# Designing a minibinder against a DUF4166 domain

The binder covers a surface with two kinds of chemistry. Hydrophobic side chains and exposed backbone, supplied by a helix, a strand and nearby loops, lie alongside a pair of arginines on strands. This surface belongs to a DUF4166 domain-containing protein from Nioella, and the binder is a helical protein of 75 residues.

Target sequence: MDPVARVAATTGLVLPPAIEALHTVDGETRFQGRCAVTRGPSWLARMALWLGGFPQAAPDLPVTLLIQPGPDGGCTWRRDFGGHVTQSRLSVSDDGRAVMERFGPVRLRMSLWMQDGRLHYGIDRMHVLGLPMPRWLTPLSETSECQTEAGDFGFDVSASLPLIGLLIRYRGRLRPD

Starting binder: SYYPLKLYAYITLRMAPPELAEEAQELEDLIEELVDLEEAGDLGEPAEQVAQQIAEVSQELYQKVMEHAAERAQQ

The predicted pose of the binder on its target:
């Protein structure tokens, strides 16, 4: 069970089968699919995304996801978006009720909830290079995962800043390799 | 506070071309270690040793990045 599934269990969430399957894989596991990446128009958004190492916008990219189990029940997610590779580490918070994510200079604490059959992620707190960010600099996440009608894993990941607008959005589907 | 050092080092890391990926990885690992020590409150000799390594590695990487950029500009 990865950190998402562990937090879901601790907080009493019932995950749709495609979501549960992706988050309960044993050992190193690969998924593949397609996605669209949209970036916000602001130059501040582009600079922040450059510093964070996010993929460039494109309407249709091949995506692969490699999930590698780590120590203490954490895991590493390596995402390849049309040749642009990103990596993050996931873990469970000390109280067991949130997912912690680290990528580039960013560390996030995220809460999970279910709404309308979708698993939603909300950013509770963000640190950049170890410095806690105030709420007005903390992105609002409209991130969700779902099971598609075909039974595949679907994702819609987006983040916005209050006065800047959309930073990035990527939407796609994954299936086991 | 080590924040100015970490920021300089991370910007240098983001400037690194693929040919310097191993040096960039070393620097990223050091930054992560320092952040972990700071979050744990371990601000004594271990954090200062890591900060010194960050300063040295980031200066070396910055020089290599500038040399790489100069070589490309002459092609």
């Amino acid at each position: 069970m990865d950190p998402v599934a562990r937090v879901a269990a601790t907080t009493g969430l019932v995950l749709p089968p495609a979501i549960e399957a992706l988050h309960t894989v044993d050992g190193e596991t690969r998924f593949q699919g397609r996605c669209a990446v949209t970036r916000g128009p602001s130059w501040l958004a582009r600079m922040a995304l450059w510093l964070g190492g996010f993929p460039q916008a494109a309407p249709d990219l091949p995506v692969t996801l490699l999930i590698q189990p780590g120590p203490d029940g954490g895991c590493t997610w390596r995402r390849d978006f049309g040749g642009h590779v990103t990596q993050s580490r996931l873990s469970v918070s000390d109280d067991g009720r949130a997912v912690m994510e680290r990528f580039g200079p960013v560390r996030l604490r995220m809460s999970l909830w279910m709404q309308d059959g979708r698993l939603h992620y909300g950013i509770d707190r963000m640190h950049v290079l170890g410095l806690p960010m105030p709420r007005w600099l903390t992105p609002l996440s409209e991130t969700s995962e779902c099971q598609t009608e075909a039974g595949d894993f679907g994702f819609d990941v987006s983040a916005s800043l209050p006065l800047i607008g959309l930073l990035i959005r990527y939407r796609g589907r994954l299936r086991p390799d | 506070s080590y924040y100015p050092l970490k920021l300089y080092a991370y910007i240098t890391l983001r400037m690194a071309p693929p040919e310097l990926a191993e040096e960039a990885q070393e620097l990223e690992d050091l930054i992560e270690e320092l952040v972990d020590l700071e979050e744990a409150g371990d601000l004594g000799e271990p954090a200062e040793q890591v900060a010194q390594q960050i300063a040295e590695v980031s200066q070396e990487l910055y020089q290599k990045v500038m040399e790489h950029a100069a070589e490309r500009a002459q092609q």

At the outset, binder helix 1 brings Y3, K6 and Y10 to the region around target L129, and R14 to target W50 and L51. On binder helix 2, E32, D36 and E39 face the target arginines R102 and R107, while V35 rests against target R107, L129 and G130.

Every structure and outcome here is predicted by computer, and none is measured. Each mutant is made from the running best and compared with it. Replacements always refer to binder residues.

## 1. R14Q and E32D

The pair R14Q and E32D is predicted to weaken binding greatly. In the starting design, R14 lies against target W50 and L51 and hydrogen-bonds to the W50 backbone, while E32 forms salt bridges with target R102 and R107. Glutamine is shorter than arginine and uncharged; aspartate keeps the charge of glutamate with less reach. The mutant has no reliable placement on the target, and the two effects cannot be separated here.

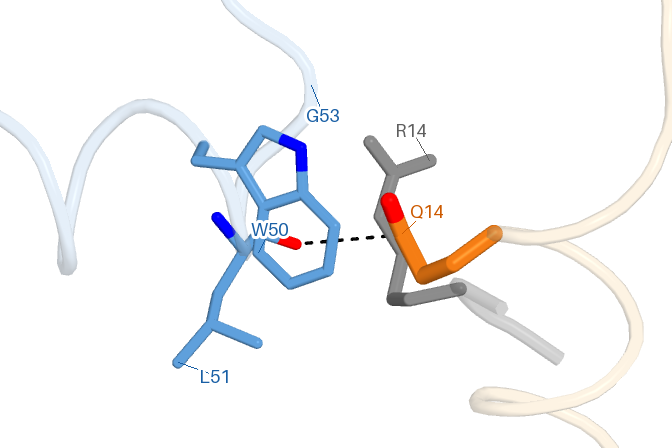
R14Q beside target W50, L51 and G53, with the old side chain in gray, the new one in orange and target residues in blue. Only one of the repeated predictions is pictured each time, with dashes for its possible hydrogen bonds; the discussion ignores those that don't recur across predictions.

## 2. E39A

On its own, E39A is expected to reduce affinity sharply. Alanine removes the carboxylate that pairs with target R107, and the binder no longer settles into a dependable pose. This salt bridge appears to matter even though two other binder acids reach the same arginine.

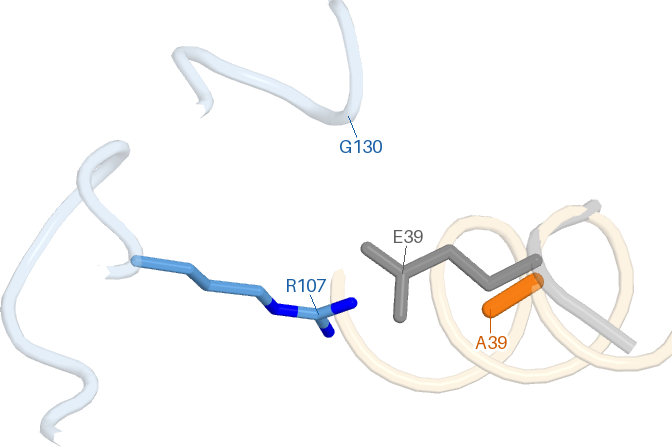
E39A near target R107 and G130, with the mutant laid onto the earlier design's pose.

## 3. L7F, E28L and V35N

Combining L7F, E28L and V35N gives a mutant that is inferior by the score, and the binder sits differently. Once only brushing target L129, position 7 now presses its phenylalanine against target L137, L161 and I164. Position 28 trades a faint contact with target G104 for leucine packing on W50. N35 gives up valine's contacts and merely grazes target residues 50 to 53. New hydrophobic contacts evidently need not make up for leaving the original arrangement.

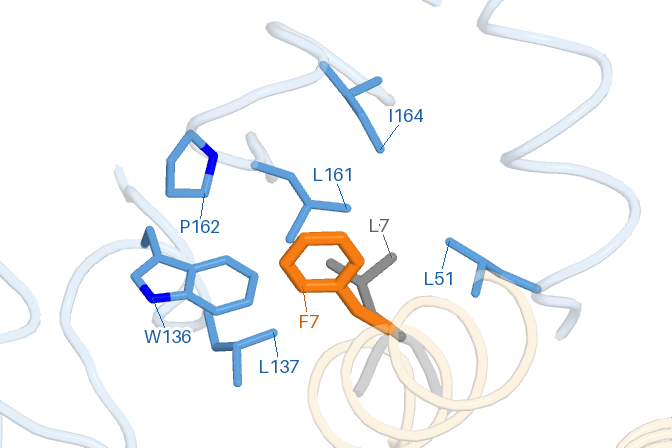
L7F among target L51, W136, L137, L161, P162 and I164, with the old binder laid onto the new pose.

## 4. Y3W and Y8D

Together, Y3W and Y8D are predicted to strengthen binding. W3 keeps tyrosine's packing against target L129 and L131 and adds a hydrogen bond to the backbone of target V128, which suits an indole with its broad face and NH donor. Position 8 makes no lasting target contact before or after. Elsewhere, binder L7 gains packing on target L129, and Y10 loses its hydrogen bond to the target L51 backbone.

Tryptophan is the more visible explanation, though it is not tested alone. This mutant becomes the running best.

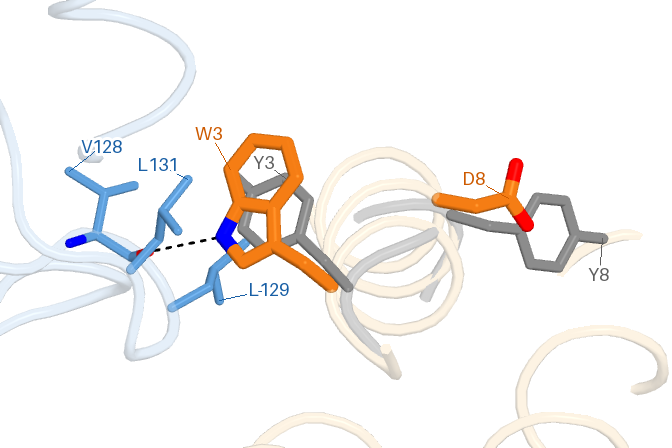
Y3W and Y8D, shown with target V128, L129 and L131.

## 5. D36G and E39R

With D36G and E39R, the mutant is far inferior by the score and has no trustworthy pose. D36 normally bridges target R102 and R107, and E39 pairs with R107. Glycine removes one charge and tends to destabilize helices, while arginine reverses the other charge. Lost attraction and new repulsion probably both contribute.

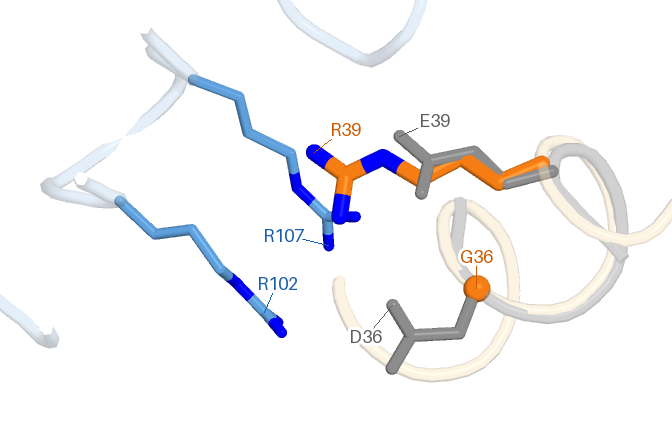
D36G and E39R near target R102 and R107, with the mutant laid onto the earlier design's pose.

## 6. K6E, R14Y and E39D

A large loss of affinity is expected from K6E, R14Y and E39D. In the running best, K6 packs against target L129 and donates a hydrogen bond to its backbone, a bond that glutamate's side chain cannot donate. R14 bonds to the backbone of target W50 and L51, which a rigid tyrosine may struggle to match. D39 has less reach toward target R107. No convincing complex emerges to show which loss matters most.

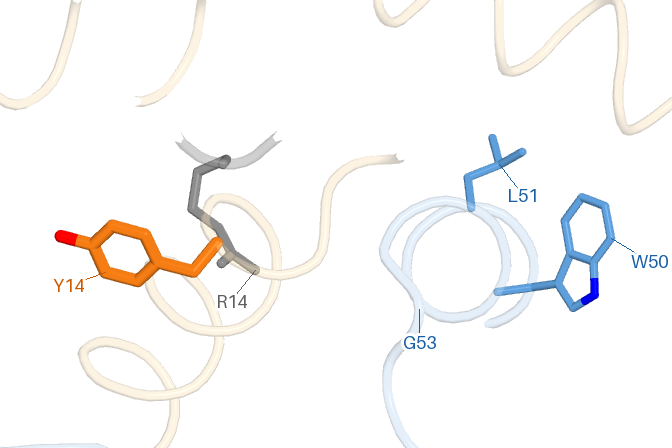
R14Y beside target W50, L51 and G53.

## 7. W3F, K6F and R14F

Introducing W3F, K6F and R14F is predicted to weaken binding severely, and leaves the pose uncertain. The original side chains hydrogen-bond to the target backbone at V128, L129 and W50/L51, respectively. Phenylalanine offers packing surface but no side-chain donor. The result suggests that this patch, however hydrophobic, also needs partners for its exposed backbone.

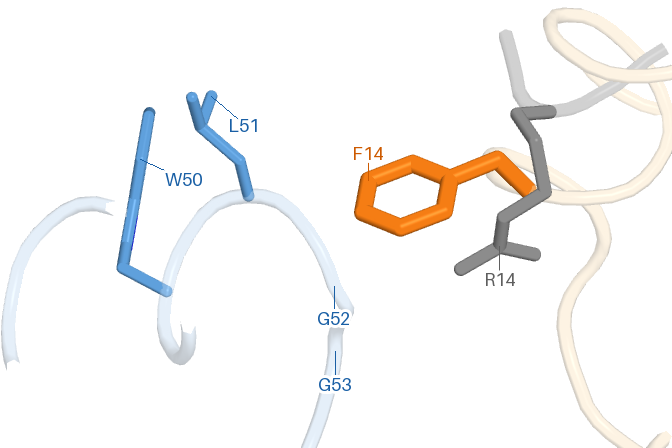
R14F beside target W50, L51, G52 and G53.

## 8. L7I, M15F and V35L

The mutant carrying L7I, M15F and V35L is markedly inferior by the score. Beforehand, L7 contacts target L129, M15 just reaches target W50, and V35 fits against target R107 and L129. All three positions stay hydrophobic, yet the binder cannot be placed with confidence. Altered branching or extra bulk may crowd the interface, but the contacts do not identify the cause.

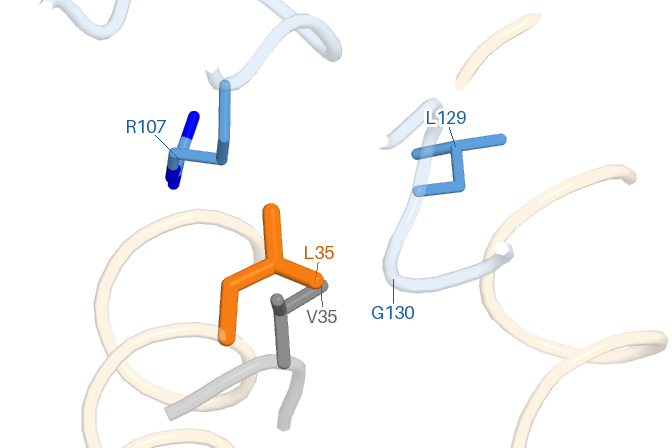
V35L beside target R107, L129 and G130.

## 9. K6R and D36L

Pairing K6R with D36L is expected to reduce affinity substantially, and yields no well-defined complex. Arginine keeps lysine's charge and could still donate to the target L129 backbone, although its tip is bulkier. Leucine cannot replace the salt bridges from D36 to target R102 and R107. That is the more drastic chemical change, but either replacement could be responsible.

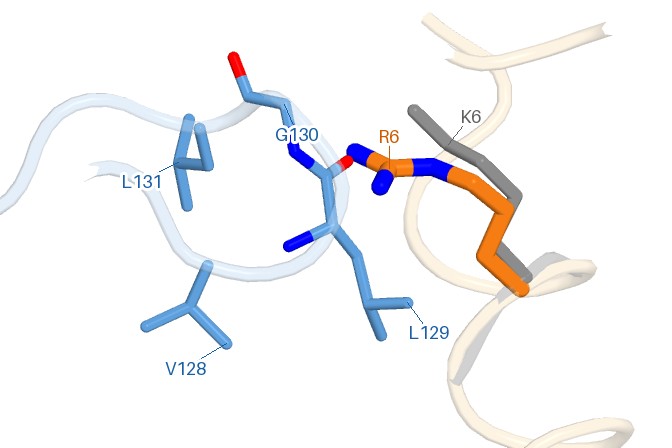
K6R near target V128, L129, G130 and L131, with the mutant laid onto the earlier design's pose.

## 10. K6I, L7Y and E39K

Binding is predicted to weaken considerably with K6I, L7Y and E39K. Isoleucine removes the donor to the target L129 backbone, tyrosine enlarges a neighbor that already touches L129, and lysine puts positive charge opposite target R107. With both contacting helices disturbed, no credible pose remains.

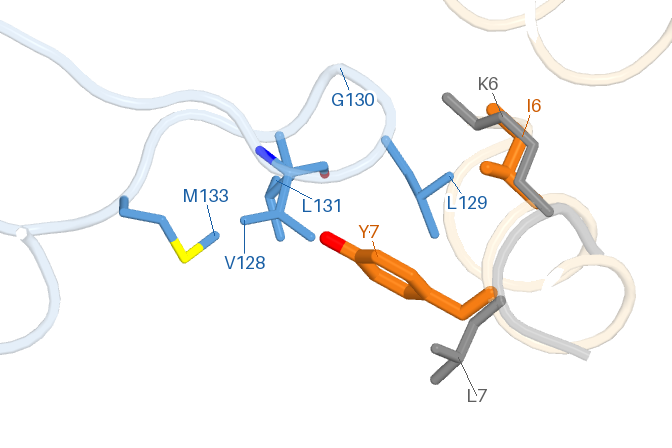
K6I and L7Y near target V128, L129, G130, L131 and M133, with the mutant laid onto the earlier design's pose.

## 11. L7A, E22D and E32D

The set L7A, E22D and E32D is expected to enhance affinity. A7 only skims target L129, where leucine made fuller contact. Position 22 has no persistent target contact in either form, and D32 retains the salt bridges to target R102 and R107.

These contacts do not explain the gain, and no single replacement can claim it. They do show that aspartate can serve at position 32, which points toward R14Q as the likelier problem in mutant 1, although the background differs. All three replacements enter the running best.

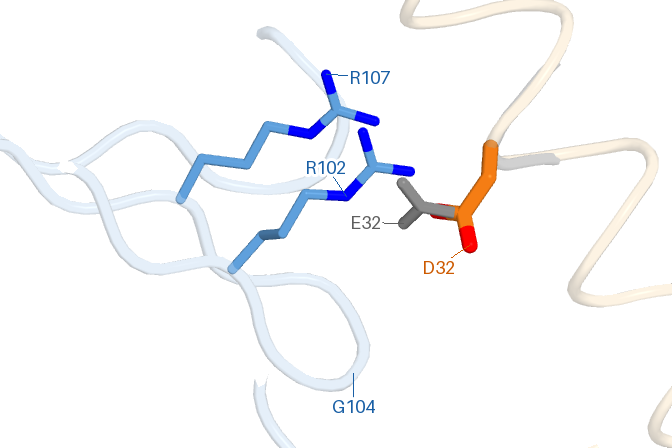
E32D with target R102, G104 and R107.

## 12. W3L, R14F and I31K

By the score, the mutant with W3L, R14F and I31K is much inferior. The first two replacements remove the donors to the backbone of target V128 and W50. The third puts a charge where isoleucine lightly touches hydrophobic target L129. The pose becomes unreliable, as it does in the earlier mutants that replace R14, though each of those also changes other residues.

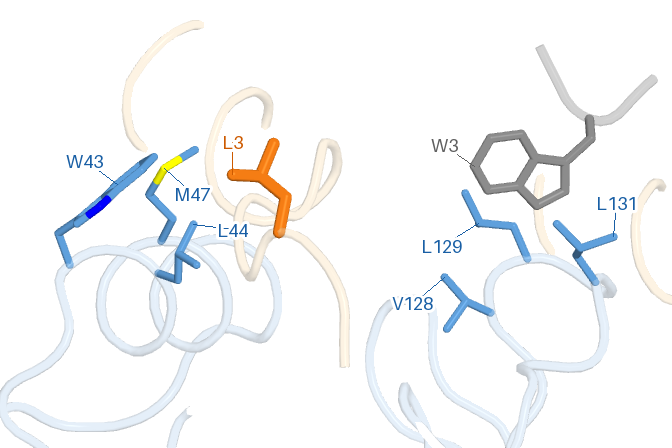
W3L near target W43, L44, M47, V128, L129 and L131, with the mutant laid onto the earlier design's pose.

## 13. E39A

Made in the current running best, E39A is predicted to weaken binding. The salt bridge to target R107 disappears, and alanine makes no stable contact in its place. The penalty is smaller than in mutant 2, perhaps because the rest of the interface now holds better. Both backgrounds favor glutamate over alanine here.

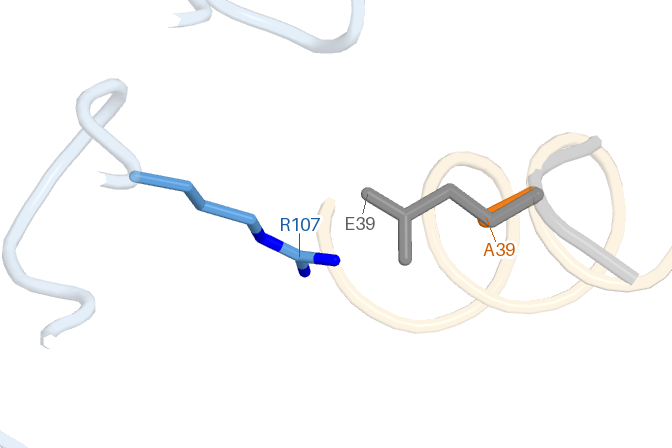
E39A opposite target R107.

## 14. K6Y and E39F

The replacements K6Y and E39F are expected to reduce affinity steeply. Tyrosine may be unable to reproduce the way flexible K6 lies along target L129 and bonds to its backbone. Phenylalanine can stack against an arginine, but cannot form the salt bridge that E39 makes with target R107. The binder's position is left unresolved.

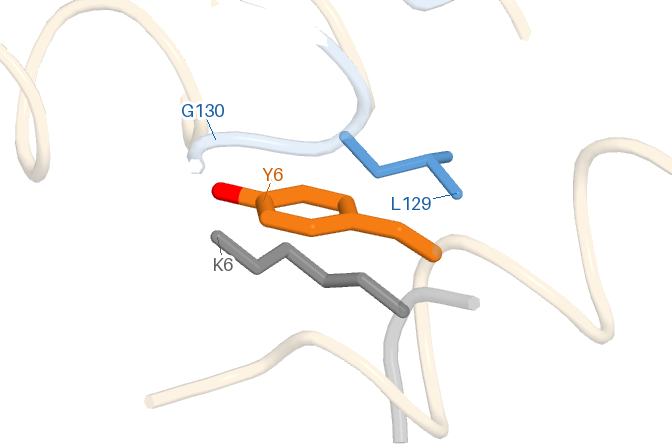
K6Y beside target L129 and G130.

## 15. E48R

E48R leaves predicted binding essentially unchanged. The position lies on binder helix 3, where neither side chain keeps contact with the target, so the charge reversal disrupts no pairing across the interface. The running best retains E48.

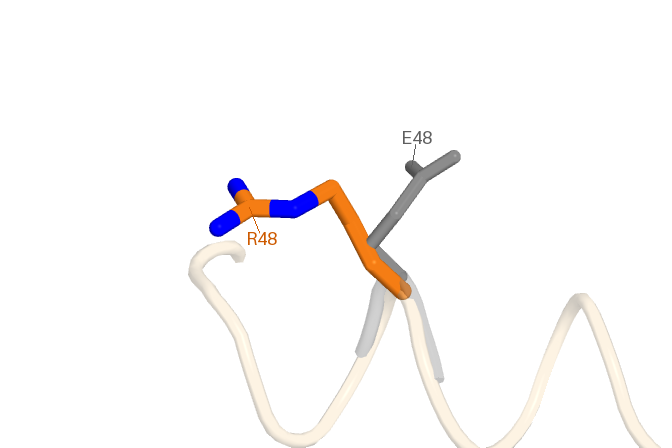
E48R, with no target residue close enough to be drawn.

## 16. D8K

The single replacement D8K is superior by the score. Neither aspartate nor lysine at this helix 1 position makes sustained contact with the target, so interface contacts do not account for the gain. Lysine's greater helix propensity, or a better charge balance within this acidic binder, might contribute. K8 is carried forward.

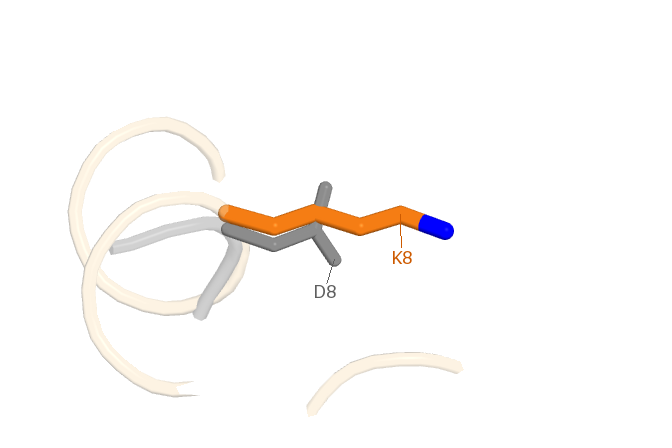
D8K, with no target residue near enough to appear.

## The resulting design

Mutant 16 is the best overall, far superior to the start by the score and with a confidently predicted interface. Its net replacements are Y3W, L7A, Y8K, E22D and E32D.

Final binder: SYWPLKAKAYITLRMAPPELADEAQELEDLIDELVDLEEAGDLGEPAEQVAQQIAEVSQELYQKVMEHAAERAQQ

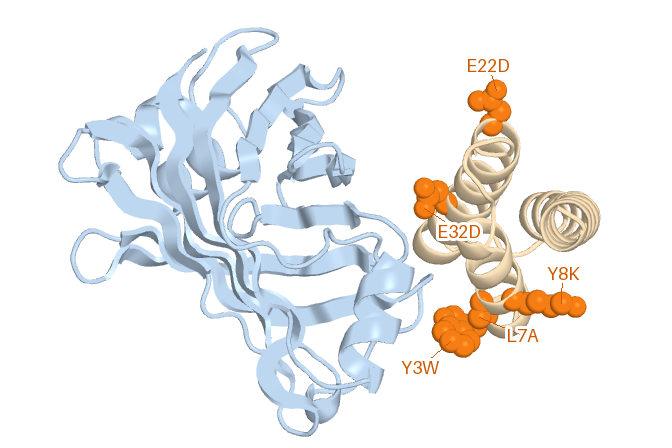
The whole final complex, with the target in pale blue, the binder in pale orange and side chains that differ from the start as orange spheres.

## What this target wants from a binder

On binder helix 1, the predictions favor side chains that both pack and donate hydrogen bonds to the target backbone: W3 at target V128, L129 and L131, K6 at L129, and R14 at W50 and L51. Binder Y10 adds aromatic packing against target G104, P105 and L129, although it is never varied. Alanine suffices at position 7, and lysine is preferred to aspartate at position 8, outside the contact surface.

On helix 2, they favor acids facing the target arginines: D32 and D36 toward R102 and R107, and E39 toward R107. Among these sits the compact binder V35, against target R107 and L129. The evidence is most direct for E39, since the other contact positions change only in combination.

The predictions argue against neutralizing or reversing these acids, exchanging the helix 1 donors for purely hydrophobic residues, and adding bulk at binder positions 7 and 35.